Fitting a helical minibinder to a ParB/Sulfiredoxin domain-containing protein

A surface that mixes greasy side chains with charges and exposed backbone poses a double problem: a binder must cover the nonpolar atoms without stranding polar groups away from water. This site, on a ParB/Sulfiredoxin domain-containing protein from Coprobacillaceae, has helices rich in leucine and methionine, along with lysines and a loop bearing aspartates.

The target sequence is: MSLLSSVTRDLGMTQRVSVADVRLNDMNFYDYQDNVIDSLASSISENGQMENAIAYASEVDRNGEIDGCKYTLLGGHTRYLAICKLHESGLGDGYINISIVEKPTNELMELGLIMSNNVQRKKSQEVRYYEIQQWSKIYEEMEERPSGTKRDWIGSKIGMSGRGVDKIIKKVESQSNNMESHSVARELTLSDVIKRLKTNKKALEKTFTMLEACGCEYMSSDIINAIEILDNLIRD

The starting binder, 70 residues long, is: SRKLTIRDIVRIMRAVMNDEGPEEVKDEFARQNPLFAKLLAAFREFADEDDEEINYITLFNLLQIVYLHQ

Backbone model:
């Protein structure tokens, strides 16, 4: 077993770490509002953590100074703040579930990873489940209910299909059977990966079009190569 | 002219993704960086996508290009 194989095996693992060991990333550019933080905190308090934050290991901050932390966030800023808020209120143990990834080699790469983890603007599984719970309570209290199924009605309120609503409920109920103190990260499916690749490819194609439009084609050879690589990955 | 820094990219993306004066921030940097001004004009002309996610990634790609080629 090579040393490289041993190190590679440890990357991407889920760990529970104290929020005191976790450093916020000062390059994070998506600000979450207090109502989103509070909703996530309420869901974590009621339902447990359902998704991991993403971090890389670092004993030092951006300036190379030791600050007592061991990890720097790449994604999950709102989750971190929600867990901190619960802990300060005497709720929860102040631990956050993280997926550890390789430290980026430079700041531009780090910023790209932050972008990749924040661009989808999708609500976490905990927030989605909490929304379903609240709309379900409203539906059960209605004197006159809309035609169709409850799941379809809930889906219309939160921007998803009734099938999507059932999928979230079933996934969360499956996770609840695994013990309350145990949190389970949402695993990326092959479909999730392919969707991300298609989104990135489309953005690169638009980037290329804009470079052509302004006479900057000399900047485009790497973009064309990247598009071809993504095409090959998607076809497979 | 003023070179775009990593902090400038963060500031622009923060304004855009949080809808906190995004056009004003982009215009501020465009006045100070001719390459960004050129690419921003192309972005405004050709970004007719109704997919907000694609537009964010495309703008970020252009900002990276400015950073690397300025």
């Amino acid at each position: 077993m090579s040393l490289l194989s041993s190190v590679t095996r440890d990357l991407g693992m889920t760990q529970r770490v104290s929020v005191a060991d976790v450093r916020l990333n000062d390059m994070n550019f998506y600000d979450y509002q207090d109502n989103v933080i509070d909703s996530l905190a309420s869901s974590i308090s009621e339902n447990g953590q359902m998704e991991n934050a993403i971090a890389y290991a670092s004993e030092v901050d951006r300036n190379g100074e030791i600050d007592g932390c061991k990890y720097t966030l790449l994604g999950g800023h709102t989750r971190y703040l929600a867990i901190c808020k619960l802990h300060e209120s005497g709720l929860g143990d102040g631990y956050i579930n993280i997926s550890i990834v390789e430290k980026p080699t430079n700041e531009l790469m780090e910023l790209g990873l932050i972008m990749s983890n924040n661009v989808q603007r999708k609500k976490s599984q905990e927030v989605r489940y909490y929304e379903i719970q609240q709309w379900s309570k409203i539906y059960e209290e209605m004197e006159e209910r809309p035609s169709g199924t409850k799941r379809d009605w809930i889906g219309s309120k939160i921007g998803m299909s009734g099938r999507g609503v059932d999928k979230i409920i079933k996934k969360v109920e499956s996770q609840s059977n695994n013990m309350e103190s145990h949190s389970v990260a949402r695993e990326l499916t092959l479909s999730d990966v392919i969707k991300r690749l298609k989104t990135n490819k489309k953005a690169l194609e638009k980037t290329f079009t804009m470079l052509e439009a302004c006479g900057c084609e000399y900047m485009s050879s790497d973009i064309i190569n990247a598009i071809e690589i993504l095409d090959n990955l998607i076809r497979d | 002219s003023r070179k775009l820094t990593i902090r400038d990219i963060v500031r622009i993306m923060r304004a855009v993704m949080n809808d906190e004066g995004p056009e004003e921030v982009k215009d501020e940097f465009a006045r100070q960086n001719p390459l960004f001004a050129k690419l921003l004009a192309a972005f405004r002309e050709f970004a007719d996508e109704d997919d907000e996610e694609i537009n964010y990634i495309t703008l970020f790609n252009l900002l990276q290009i400015v950073y690397l080629h300025q």

All structures and outcomes here are computed, so each change in binding is a prediction rather than a measurement. Every candidate is made from and compared with the baseline, the best design so far, and all mutations are in the binder.

The first candidate changes I to L at position 65, in helix 4, where isoleucine rests on target L211. Predicted affinity rises, and this becomes the baseline. Leucine keeps that contact and also reaches target M219 and I223, probably because branching farther from the backbone fits this nonpolar patch better.

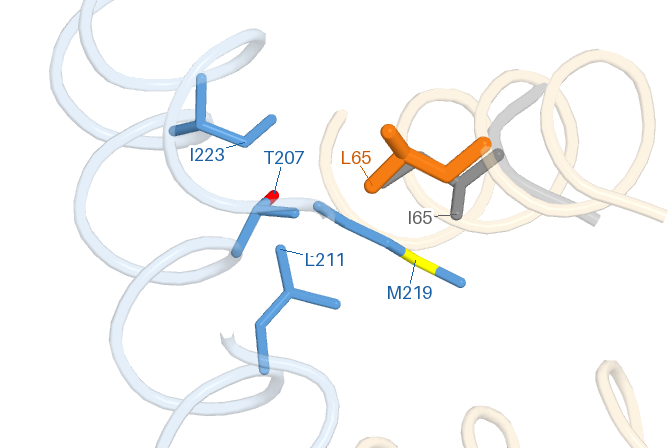
I to L at position 65, with the old side chain gray, the new one orange, and target T207, L211, M219 and I223 blue. Only one of the repeated predictions is pictured each time, with dashes for its possible hydrogen bonds; a bond that most other predictions lack is treated as absent in the text.

The next pairs L to I at position 35, in helix 3 against target M219, with I to E at position 54, in helix 4 against target T199, A203 and K206. It is predicted to bind much more weakly. E54 forms salt bridges with target K202 and K206, while I35 only grazes target Y218 and M219. The ion pairs may not repay the lost packing, though neither mutation is tested alone.

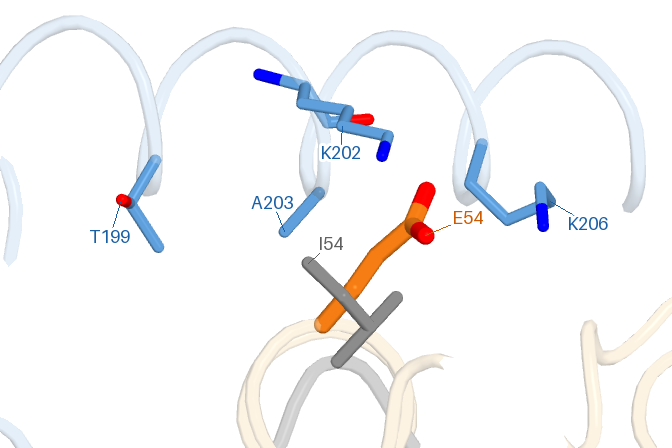
I to E at position 54, with target T199, K202, A203 and K206.

Another combines L to Y at position 35 with L to Y at position 68, replacing leucines that touch target M219 and L108, respectively. Predicted affinity falls sharply. No reliable arrangement of the complex emerges, so crowding by the larger rings is only a guess.

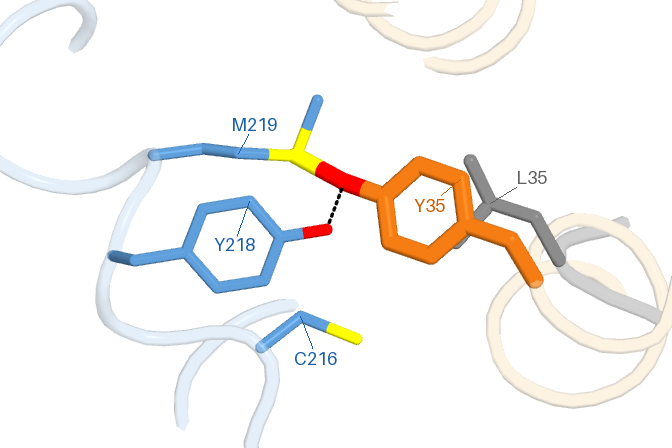
L to Y at position 35, with target C216, Y218 and M219.

Near the end of helix 4, Y to W at position 67 enlarges a ring lying on target L108. The mutation is expected to reduce affinity. Tryptophan finds no additional partner, and a distant hydrogen bond from binder E53 to target Q120 disappears. The local contacts offer no clear explanation.

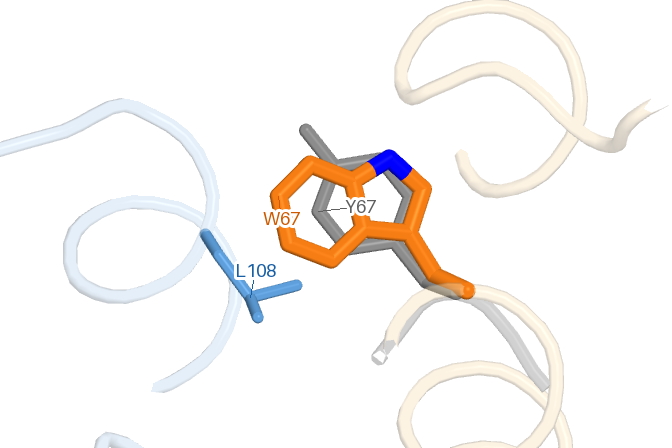
Y to W at position 67, beside target L108.

In helix 3, F to M at position 43 replaces a ring that meets target M210. Predicted affinity falls. Methionine touches the same residue, but a flexible chain may support this patch less well than a rigid ring.

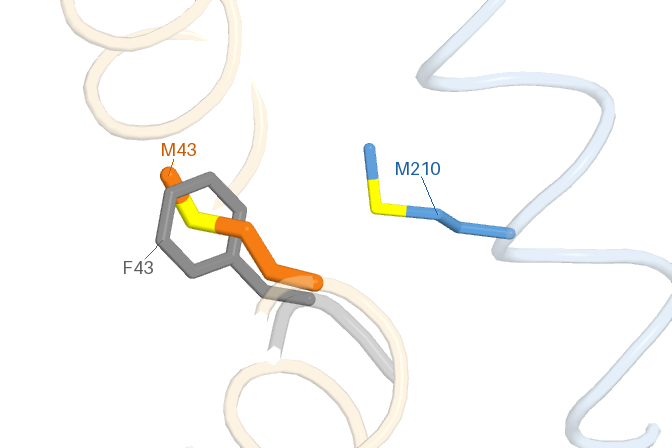
F to M at position 43, beside target M210.

The next candidate joins M to F at position 17, in helix 1, with Y to A at position 56, in helix 4. The methionine touches target F29, Y30, M115 and V119, and the tyrosine also meets that valine. The pair is expected to enhance affinity and joins L65 in the baseline. F17 keeps the methionine's contacts, including a backbone hydrogen bond to target R121, and adds packing against target N118 and R121. A56 merely brushes target M115. The new ring plausibly fills the space between the target's loop and helix, with alanine perhaps making room, but their contributions cannot be separated.

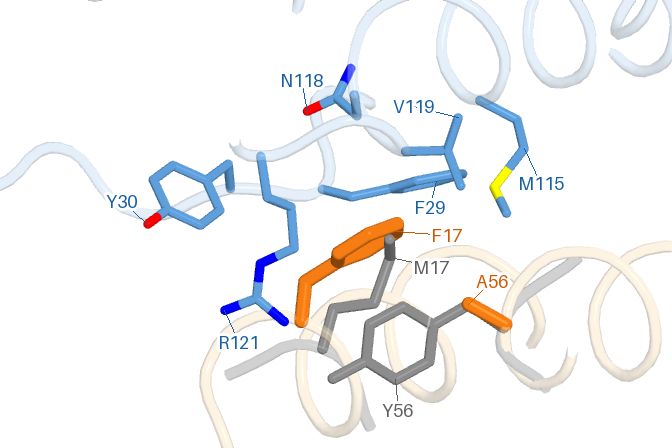
M to F at position 17 and Y to A at position 56, with target F29, Y30, M115, N118, V119 and R121.

K to G at position 38 removes a helix 3 side chain lying along target C214 and C216. This candidate is predicted to bind more weakly. Glycine scarcely reaches target C214, and neighboring contacts rearrange. Lysine's hydrocarbon stem probably supplies useful packing, and glycine may also loosen the helix.

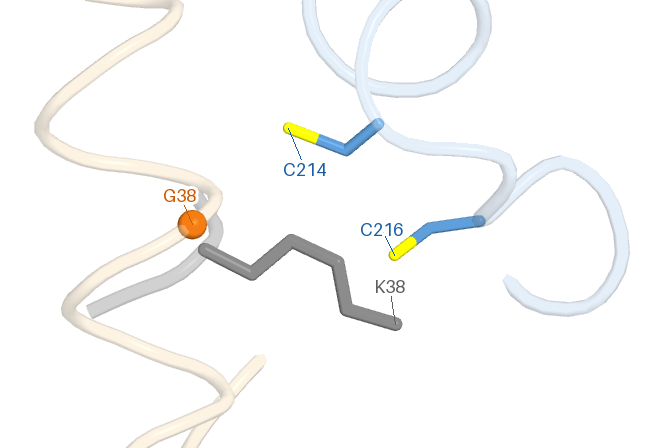
K to G at position 38, with target C214 and C216.

M to F at position 13 comes with Q to L at position 64. The methionine contacts target F29 and M115, and the glutamine contacts target L3 and L108. Predicted affinity drops steeply. The binder shifts, neither new residue holds a stable contact, and binder I6 loses target E107, L108 and L111. Added hydrophobicity apparently cannot make up for a poor fit, whichever mutation causes it.

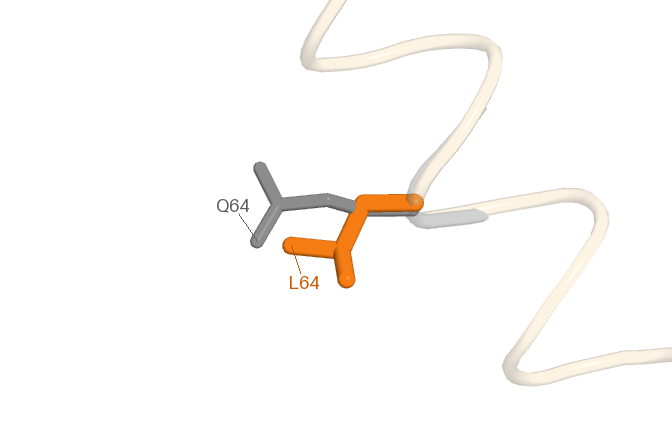
Q to L at position 64, with the old binder overlaid on the new pose and no target residue near enough to draw.

Two helix 1 mutations follow: V to I at position 10, which touches target M27 and L111, and N to E at position 18, which hydrogen bonds to the backbone of target F29 and D31. Together they are expected to reduce affinity. I10 retains both partners, whereas E18 only skims target D31 and R121. A likely cause is that glutamate lacks asparagine's hydrogen bond donor and brings negative charge near an aspartate, although the isoleucine may contribute.

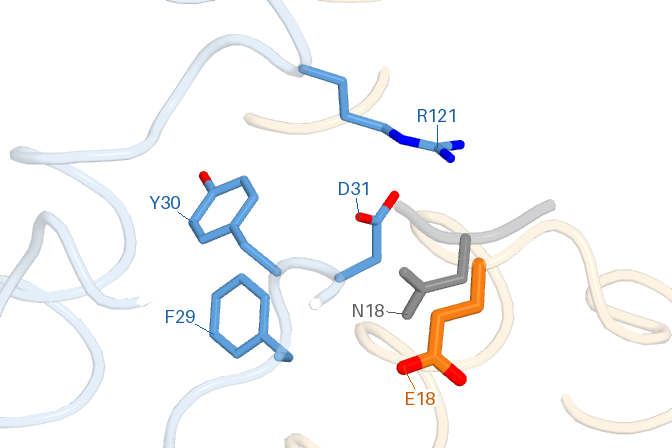
N to E at position 18, with target F29, Y30, D31 and R121.

I to G at position 54 strips away a side chain spanning target T199, K202, A203 and K206. Weaker binding is predicted. Only a faint contact with target A203 survives, and a new salt bridge from binder D51 to target K206 seems insufficient to replace the packing.

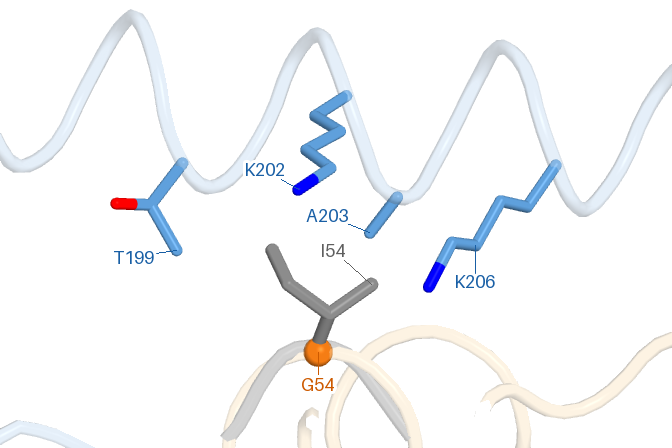
I to G at position 54, with target T199, K202, A203 and K206.

One turn along, T to V at position 58 swaps a hydroxyl for a methyl in a residue touching target K206 and M210. Predicted affinity declines. Valine meets target A203 and M210, while binder L62 and Q64 lose target T207 and L3, respectively. Even this similar shape may alter how helix 4 sits.

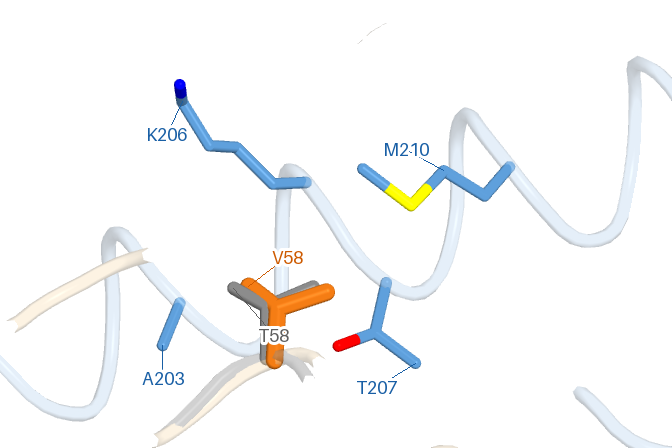
T to V at position 58, with target A203, K206, T207 and M210.

F to D at position 46 replaces a helix 3 ring covering target M210 and A213. The change is expected to reduce affinity. Aspartate keeps only the methionine contact, and a small, charged group is probably a poor cover for this nonpolar surface.

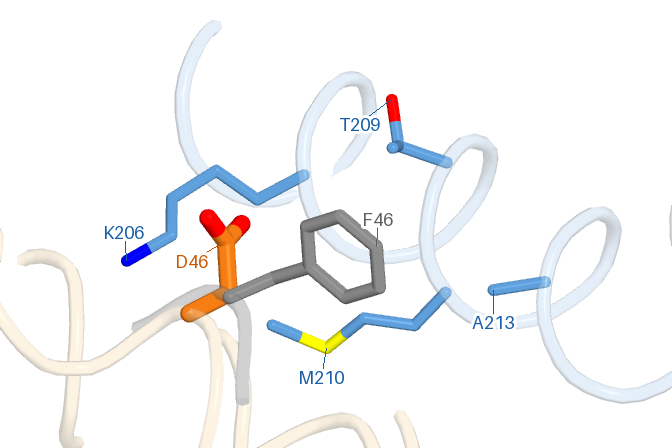
F to D at position 46, with target K206, T209, M210 and A213.

V to L at position 10, beside target M27 and L111, is next combined with N to S at position 61, which hydrogen bonds to target T207. The candidate is predicted to bind far more weakly. L10 has no lasting contact, and S61 touches the threonine without the hydrogen bond. Serine may be too short and leucine the wrong shape, and either could dominate.

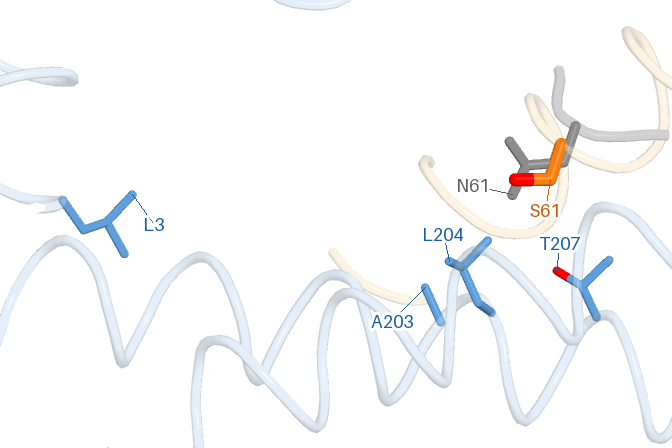
N to S at position 61, with target L3, A203, L204 and T207.

F to V at position 43 accompanies I to V at position 57. The ring meets target M210, and the isoleucine spans target M115, V119 and A203. A large fall in predicted affinity follows. V43 loses steady contact and V57 no longer reaches target A203, suggesting that the smaller side chains leave gaps.

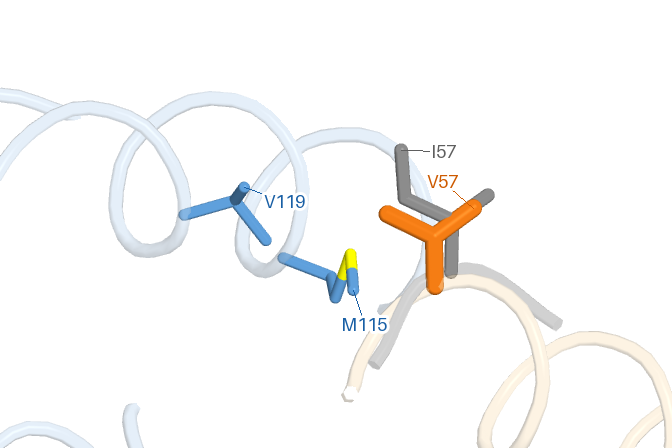
I to V at position 57, with target M115 and V119 and the old binder overlaid on the new pose.

F to V at position 43, facing target M210, appears again with E to Q at position 53, which touches target T199. Predicted affinity falls. Q53 gains a hydrogen bond to the backbone of target V119, but V43 hardly reaches the methionine. Every candidate lacking F43 fares worse, which suggests that the ring matters.

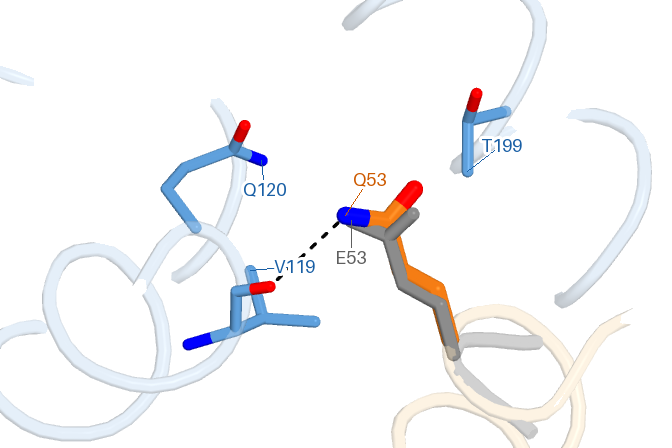
E to Q at position 53, with target V119, Q120 and T199.

F to R at position 17 replaces the ring lodged among target F29, Y30, M115, N118, V119 and R121. This is expected to reduce affinity greatly. Arginine retains only target Y30, and binder R14 and N18 each lose a polar link to the target loop. A positive charge probably suits neither the nonpolar neighbors nor target R121.

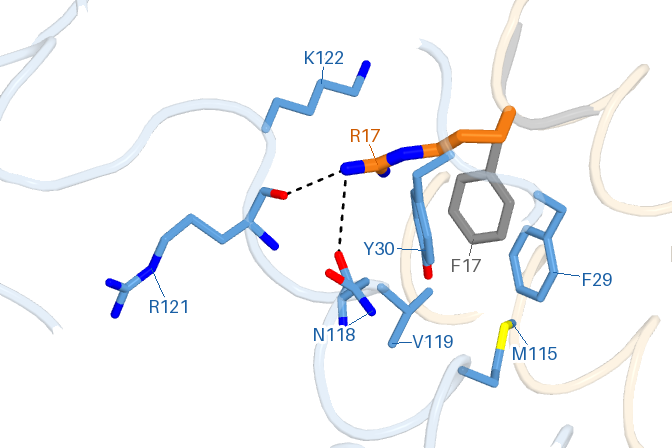
F to R at position 17, with target F29, Y30, M115, V119 and R121 among the residues drawn.

The best design therefore carries I to L at position 65, M to F at position 17 and Y to A at position 56. It is predicted to bind much more tightly than the starting binder, with a confidently modelled interface.

Its sequence is: SRKLTIRDIVRIMRAVFNDEGPEEVKDEFARQNPLFAKLLAAFREFADEDDEEINAITLFNLLQLVYLHQ

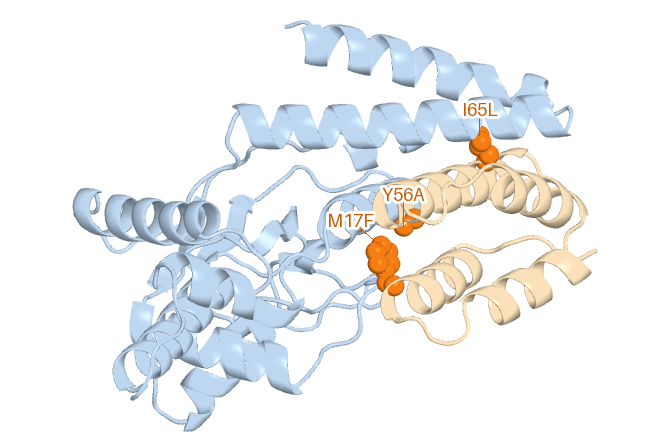
The final complex, with the target pale blue, the binder pale orange and the mutated side chains as orange spheres.

Against this target, the predictions favor closely fitted nonpolar side chains supported by specific hydrogen bonds. In binder helix 1, they favor phenylalanine at 17, tested with alanine at 56, and retention of V10, M13 and the N18 amide that bonds to the target loop. In helix 3, they favor rings at 43 and 46 over target M210, leucine at 35 and a long side chain at 38. In helix 4, they favor isoleucines at 54 and 57, threonine at 58, asparagine at 61 for target T207, and leucine at 65 against target L211 and M219. Positions changed only in pairs are the less certain assignments. The predictions argue against charge at 17 or 46, glycine in place of packing side chains, and giving up nonpolar contact for an extra salt bridge or hydrogen bond.